The starting design is an antibody Fv modelled against the helices and loops of a YjbQ family protein from Spirochaetota. Every structure and outcome here is computed; none comes from measurement.

Target: MTKISINTLKNENIIDITDKVNEEIAKNKMTEGEIFLYLPHTTCALVVTEKTDSAYKYDFLKASKEMVKNYAFKHVGGNGEAHFKAAVFGTSRNLIVSNGKLLLGEWQGIFLVEFDGPRNREIMIKFRA

Starting design: VH: DVQLKQSGPGLVQPSQSLSITCTVSGFSLTSDSVHWVRQSPGKGLEWLGVILGNGNTAYNAAFISRLTISKDNSKSQVFFKMNSLQANDTGIYYCGREYSVDPMSYWGQGTSVTVSS VL: DIQMTQTTSSLSASLGDRVTISCRASQDIDDELNWYQQKPDGTVKLLIYYAHLLQSGVPSRFSGSGSGTDYSLTISNLEQEDIATYFCQQDYNSRNTFGGGTKLEIK

Structure prediction before any mutation:
Amino acid sequence: MTKISINTLKNENIIDITDKVNEEIAKNKMTEGEIFLYLPHTTCALVVTEKTDSAYKYDFLKASKEMVKNYAFKHVGGNGEAHFKAAVFGTSRNLIVSNGKLLLGEWQGIFLVEFDGPRNREIMIKFRA
Amino acid sequence: DVQLKQSGPGLVQPSQSLSITCTVSGFSLTSDSVHWVRQSPGKGLEWLGVILGNGNTAYNAAFISRLTISKDNSKSQVFFKMNSLQANDTGIYYCGREYSVDPMSYWGQGTSVTVSS
Amino acid sequence: DIQMTQTTSSLSASLGDRVTISCRASQDIDDELNWYQQKPDGTVKLLIYYAHLLQSGVPSRFSGSGSGTDYSLTISNLEQEDIATYFCQQDYNSRNTFGGGTKLEIK
Repeated sequence: MTKISINTLKNENIIDITDKVNEEIAKNKMTEGEIFLYLPHTTCALVVTEKTDSAYKYDFLKASKEMVKNYAFKHVGGNGEAHFKAAVFGTSRNLIVSNGKLLLGEWQGIFLVEFDGPRNREIMIKFRA
Repeated sequence: DVQLKQSGPGLVQPSQSLSITCTVSGFSLTSDSVHWVRQSPGKGLEWLGVILGNGNTAYNAAFISRLTISKDNSKSQVFFKMNSLQANDTGIYYCGREYSVDPMSYWGQGTSVTVSS
Repeated sequence: DIQMTQTTSSLSASLGDRVTISCRASQDIDDELNWYQQKPDGTVKLLIYYAHLLQSGVPSRFSGSGSGTDYSLTISNLEQEDIATYFCQQDYNSRNTFGGGTKLEIK
């Protein structure tokens, strides 16, 4: 099992991690198999989504804000919104490795979504041949 | 309509404190962030700090020892207080709204501040 | 801190001209750059965000371009109302650093 560390720089952001994940696949020398990505965090998420339109990153984060803007969270720490969004979008992904890379469609990337930054975030990676 | 209206004194004596109130309408301070930026002849635009929807603050390191940003969500007011003003603090001070990841699309009208003896 | 540099502090142009204002970041900021217009009366508005996305209500004669460390604002068909100072600003981190500004005047 290996990990990727990312320092997020803003309160909310969406970060393409596709190249970083493919680098770890290459270091592991996996050509075919499965990869499990896991965030041991409660306020960030992993998503596979559209990568080709920079405006969509804004749409993603704004839509996530609109989902919850009318709800008064009672969480003592003040970041209940971030915990909720991370749970909704999910903190883990199973993905396919083929020809030494993530098997992704033409428009797909894998992204780390930060909801309560800036923070250091760790992405745990488990390989299964 | 999103609006930010600024109030506060325009003339300040050296070593005194500056207080500006930014009164907002058309959005909620519990969900949106408010930034403070100043413009001075020698330094142009300079980010000073932010208060987030949850009440957390962040400050420019050069100002952290003398700047406090606070708010009253029920009155829709953000308070800017900076102590120990000197002549090089003369400038125009702005508050601005940040919604989610949108940059400051709405600014207050500015408060012209002159520090003179 | 990420430094934002606008090397041209002022420029003059004629009505109808095409003008380009440059901005350079001290590091790659991944297109997280905004452009603001400050009118002579001190009012400020957002023109462009994410380097190239036009803010709602901004005329299409404004456009943004660039990537990495080098960015530009272009105004085509310059109009009298475009007399203003233009600022770039990085949005890559929470420090929100601004360029020094470019004052645009019409001959």

Numbering runs sequentially along each chain. Binder residues are marked heavy or light; all others are the target's.

CDR-H3 lies along the target helix bearing Tyr58, Leu61, Lys62, Lys65 and Glu66. Light Tyr49 and Tyr50 also rest against target Tyr58, while CDR-L3 meets the target loop at Leu9 and Lys10.

## Design 1

Problem: Is predicted binding worse or better with heavy Y99F, heavy D102G and light L53D?

Solution: Far worse. In CDR-H3, heavy Tyr99 hydrogen-bonds to Glu66 and heavy Asp102 forms a salt bridge with Lys62; neither new side chain can do likewise. In CDR-L2, a charge replaces the leucine touching Ala55. No reliable pose emerges, so these explanations are inferences.

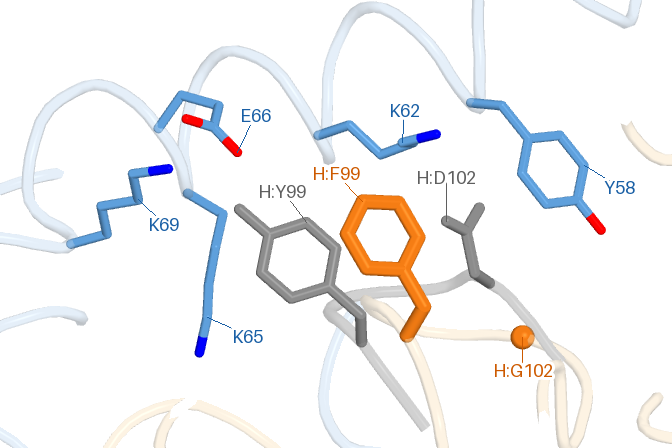
Heavy Y99F and D102G laid onto the earlier pose near target Lys62, Lys65 and Glu66, with old side chains gray, new ones orange and target residues blue. Here and below, any dashes link polar atoms that lie close in one sampled model; some don't hold up in repeat predictions, and the text doesn't count them.

## Design 2

Problem: Do heavy N54E and V101F, with light E32D and Y49L, improve predicted recognition?

Solution: No, it worsens greatly, and the binder cannot be placed confidently. Heavy Val101 nestles against Glu12, Tyr58 and Leu61, where phenylalanine may not fit. Shortening light Glu32 could strain its salt bridge to Lys10, and the light framework loses a ring against Tyr58. Heavy Asn54 only grazes Gly78.

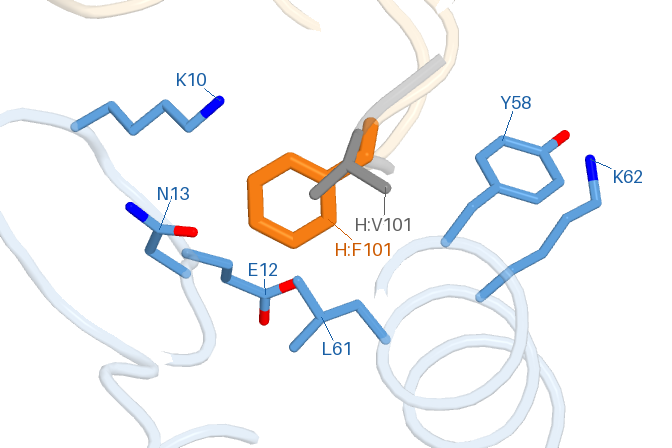
Heavy V101F beside target Glu12, Tyr58 and Leu61.

## Design 3

Problem: With heavy Y99D, heavy D102E and light Y92E, is the binder predicted to become less sticky?

Solution: Yes, far less sticky. Acids replace the rings lying against Lys65 and Leu9, and heavy Asp99 might repel Glu66. Without a dependable pose, the cause stays uncertain.

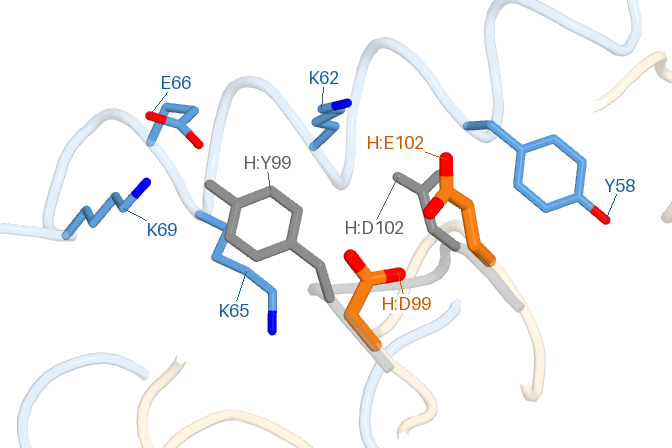
Heavy Y99D and D102E near target Lys62, Lys65 and Glu66.

## Design 4

Problem: Is modelled binding worse or better with light D31S and N96E?

Solution: Better, and both are carried forward. These CDR-L1 and CDR-L3 positions make no lasting target contact before or after, so contacts do not explain the gain.

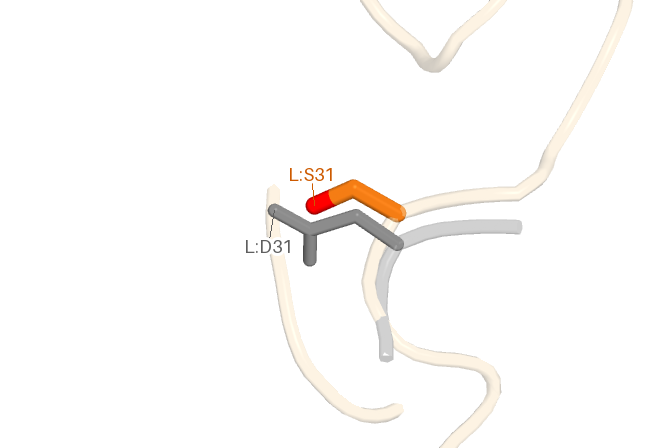
Light D31S, with no target residue close enough to draw.

## Design 5

Problem: Do heavy N54I and S100T confer improved recognition in the prediction?

Solution: No, it falls far below the best design so far. Heavy Ile54 in CDR-H2 presses more firmly on Gly78, while heavy Thr100 touches Leu61 and Lys62 instead of serine's Lys62 and Lys65. The added methyl may shift CDR-H3 unfavorably, though either replacement could be responsible.

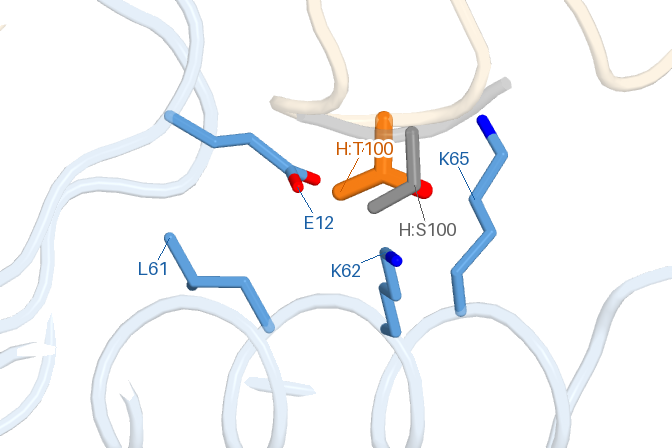
Heavy S100T among target Leu61, Lys62 and Lys65.

## Design 6

Problem: With heavy S31P, heavy D102L and light Y49R, should we expect a less sticky binder?

Solution: Yes, far less sticky, with no trustworthy pose. Proline may distort CDR-H1, whose backbone hydrogen-bonds to Lys65. Leucine cannot pair with the charge of Lys62, and arginine removes an aromatic partner for Tyr58.

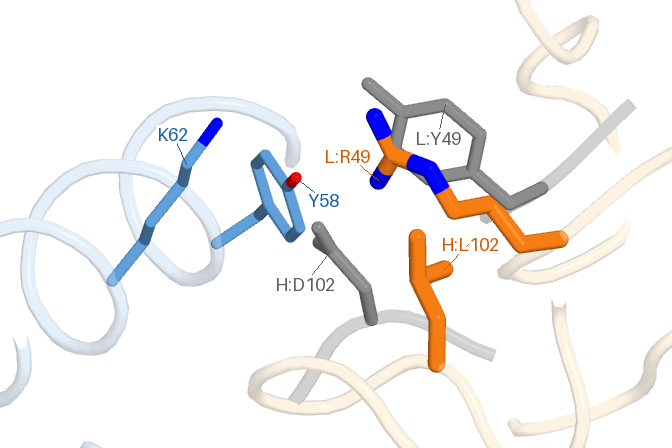
Heavy D102L and light Y49R near target Tyr58 and Lys62.

## Design 7

Problem: Is computed binding worse or better with light S31H and H52F?

Solution: Better, and both are kept. Light position 31 still lacks a stable contact, and light Phe52 in CDR-L2 gains only a glancing touch on Ser54, which explains little.

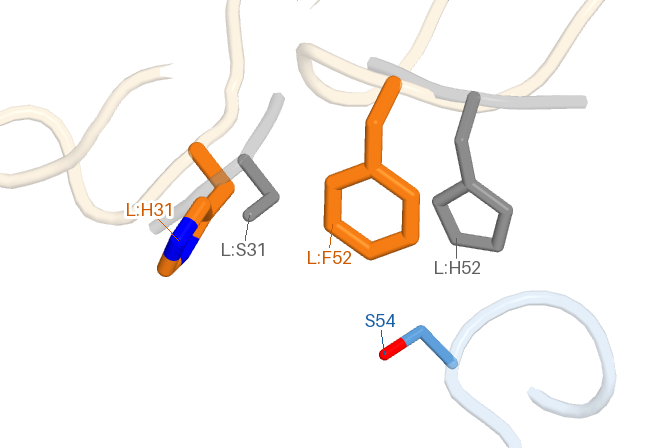
Light H52F and S31H with target Ser54.

## Design 8

Problem: Do heavy L52H, G53N and N56I, with light D91S, improve predicted recognition?

Solution: Yes, recognition improves, and all four stay. In CDR-H2, heavy His52 settles against Asn11, which leucine only brushes. Heavy Asn53 adds a hydrogen bond to Asn11, and heavy Ile56 finds a nonpolar partner in Pro118. Light Ser91 keeps the backbone bond to Lys10.

Elsewhere, heavy Asp32 gains a salt bridge with Lys65, while some packing disappears, including light Leu53 against Ala55. Fuller CDR-H2 engagement plausibly helps, but no replacement is tested alone.

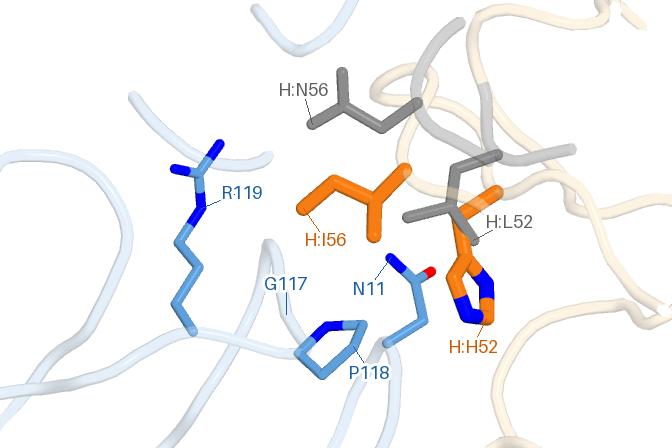
Heavy L52H and N56I near target Asn11 and Pro118, with the old binder laid onto the new pose.

## Design 9

Problem: With heavy Y99L and light E32K, does the modelled binder become less sticky?

Solution: Yes, much less. Heavy Leu99 keeps Lys65 but loses tyrosine's contacts with Lys62 and Glu66. Light Lys32 gives up glutamate's salt bridges to Lys10 and Lys57 and its hydrogen bond to Tyr58, although heavy Glu98 and light Glu96 now pair with Lys10.

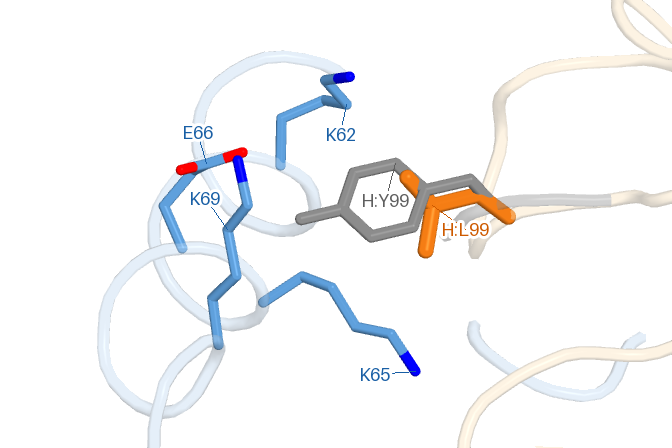
Heavy Y99L beside target Lys62, Lys65 and Glu66.

## Design 10

Problem: Is predicted binding worse or better with heavy H52Y and light H31G, E32K and F52Y?

Solution: Neither; it is about unchanged, and the best design so far stands. Heavy Tyr52 reaches Pro118 as well as Asn11, light Tyr52 loosens from Ala55, and light Gly31 has no regular partner. Light Lys32 again leaves Lys10 to other acids. Its tolerance here suggests that heavy Y99L drives the preceding loss.

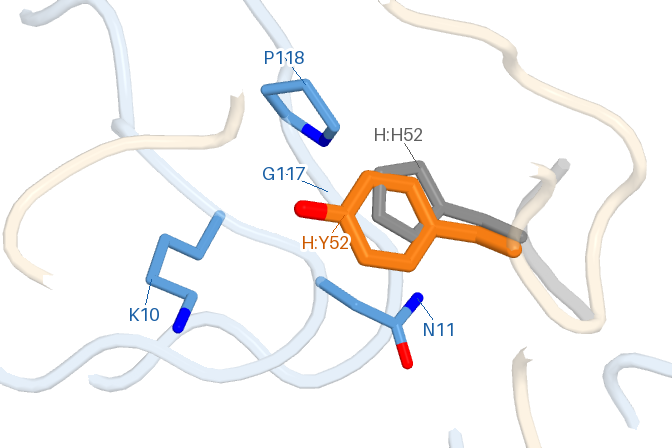
Heavy H52Y near target Asn11 and Pro118.

## Design 11

Problem: Do heavy T30S and S100D improve computed recognition?

Solution: No, it worsens sharply. Heavy Ser30 in CDR-H1 retains little of threonine's contact with Gly78. Heavy Asp100 touches Lys62 and Lys65 but loses serine's hydrogen bond to Glu12, and its neighbors lose packing. Repulsion from Glu12 may outweigh attraction to the lysines.

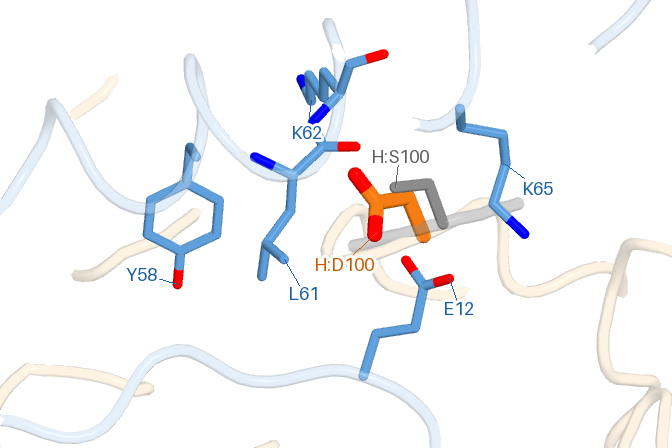
Heavy S100D among target Glu12, Lys62 and Lys65.

## Design 12

Problem: With heavy S31F, S33D, N54D and S100Q, does predicted stickiness fall?

Solution: Yes, steeply, and the pose is unresolved. In the best design so far, heavy Asn54 hydrogen-bonds to Asp116, which would probably repel aspartate. Bulkier residues may also disrupt the bonds from heavy Ser31 to Glu81 and heavy Ser100 to Glu12. Heavy Ser33 merely skims Asn11.

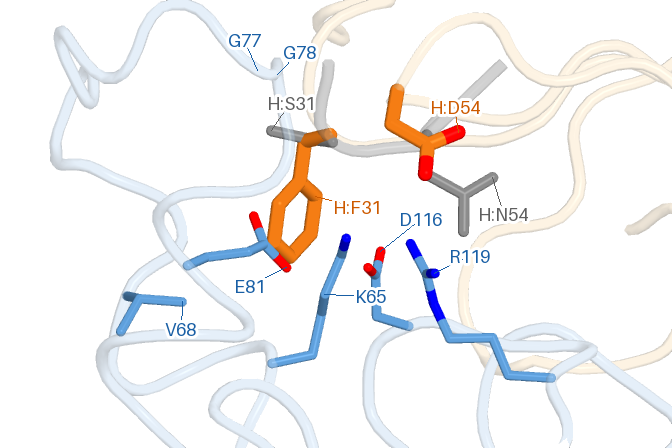
Heavy N54D and S31F laid onto the earlier pose near target Lys65, Glu81 and Asp116.

## Design 13

Problem: Is modelled binding worse or better with heavy Y99W and light Y92E?

Solution: Worse. Heavy Trp99 preserves packing against Lys62, Lys65 and Glu66 but lacks the hydrogen bond to Glu66. Light Glu92 scarcely reaches Leu9, a nonpolar residue probably better served by tyrosine. Either loss could matter.

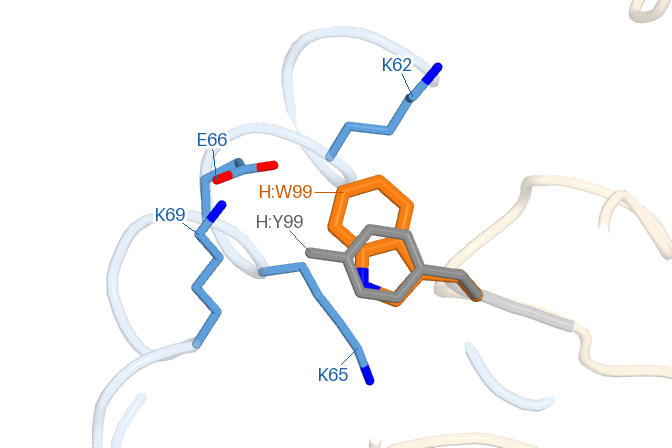
Heavy Y99W against target Lys62, Lys65 and Glu66.

## Design 14

Problem: Do heavy S33D, light E32G and light N93M improve predicted recognition?

Solution: Yes, and all three are retained. Heavy Asp33 makes fuller contact with Asn11, and light Met93 offers Leu9 a more hydrophobic neighbor than asparagine. Light Gly32 surrenders glutamate's contacts, but heavy Glu98 picks up Lys10 and light His31 reaches Ser54. Together, these gains apparently outweigh the losses.

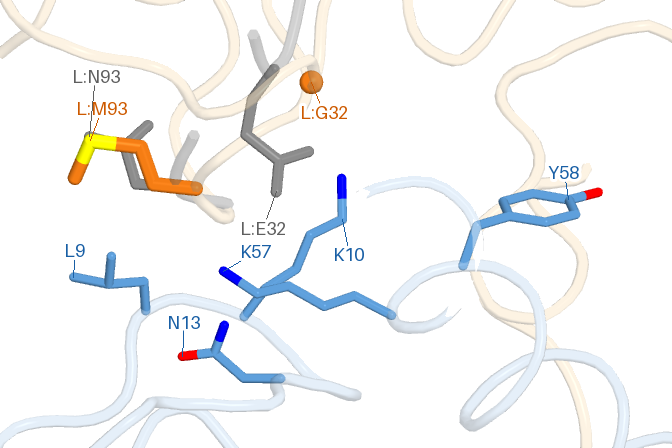
Light N93M and E32G near target Leu9, Lys10 and Lys57.

## What the target wants

Design 14, which also carries the replacements from designs 4, 7 and 8, is the overall best. It has a confidently modelled interface and is predicted to bind far better than the start.

Final design: VH: DVQLKQSGPGLVQPSQSLSITCTVSGFSLTSDDVHWVRQSPGKGLEWLGVIHNNGITAYNAAFISRLTISKDNSKSQVFFKMNSLQANDTGIYYCGREYSVDPMSYWGQGTSVTVSS VL: DIQMTQTTSSLSASLGDRVTISCRASQDIDHGLNWYQQKPDGTVKLLIYYAFLLQSGVPSRFSGSGSGTDYSLTISNLEQEDIATYFCQQSYMSRETFGGGTKLEIK

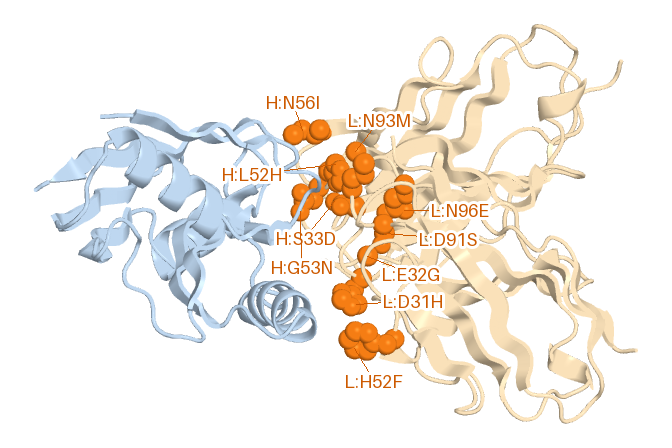
The final complex, with the target pale blue, the binder pale orange and side chains that differ from the start as orange spheres.

Along the target helix, the predictions favor a tyrosine that both packs and hydrogen-bonds at heavy 99, a small serine at heavy 100 and a compact valine at heavy 101, with rings at light 49 and 50 against Tyr58. They favor acids placed to meet the target's lysines: heavy Asp102 for Lys62, heavy Asp32 for Lys65, light Asp30 for Lys57, and heavy Glu98 and light Glu96 for Lys10. With these present, light Glu32 appears dispensable.

At the target loops, they favor polar residues at heavy 33, 52 and 53 around Asn11, a neutral hydrogen-bond donor at heavy 54 for Asp116, and hydrophobic surface at heavy 56 for Pro118 and at light 92 and 93 for Leu9.

They argue against replacing heavy Tyr99, heavy Asp102 or light Tyr49, enlarging heavy Ser100 or Val101, and putting acids at heavy 54 or light 92. Because every design combines replacements, each of these preferences remains an inference.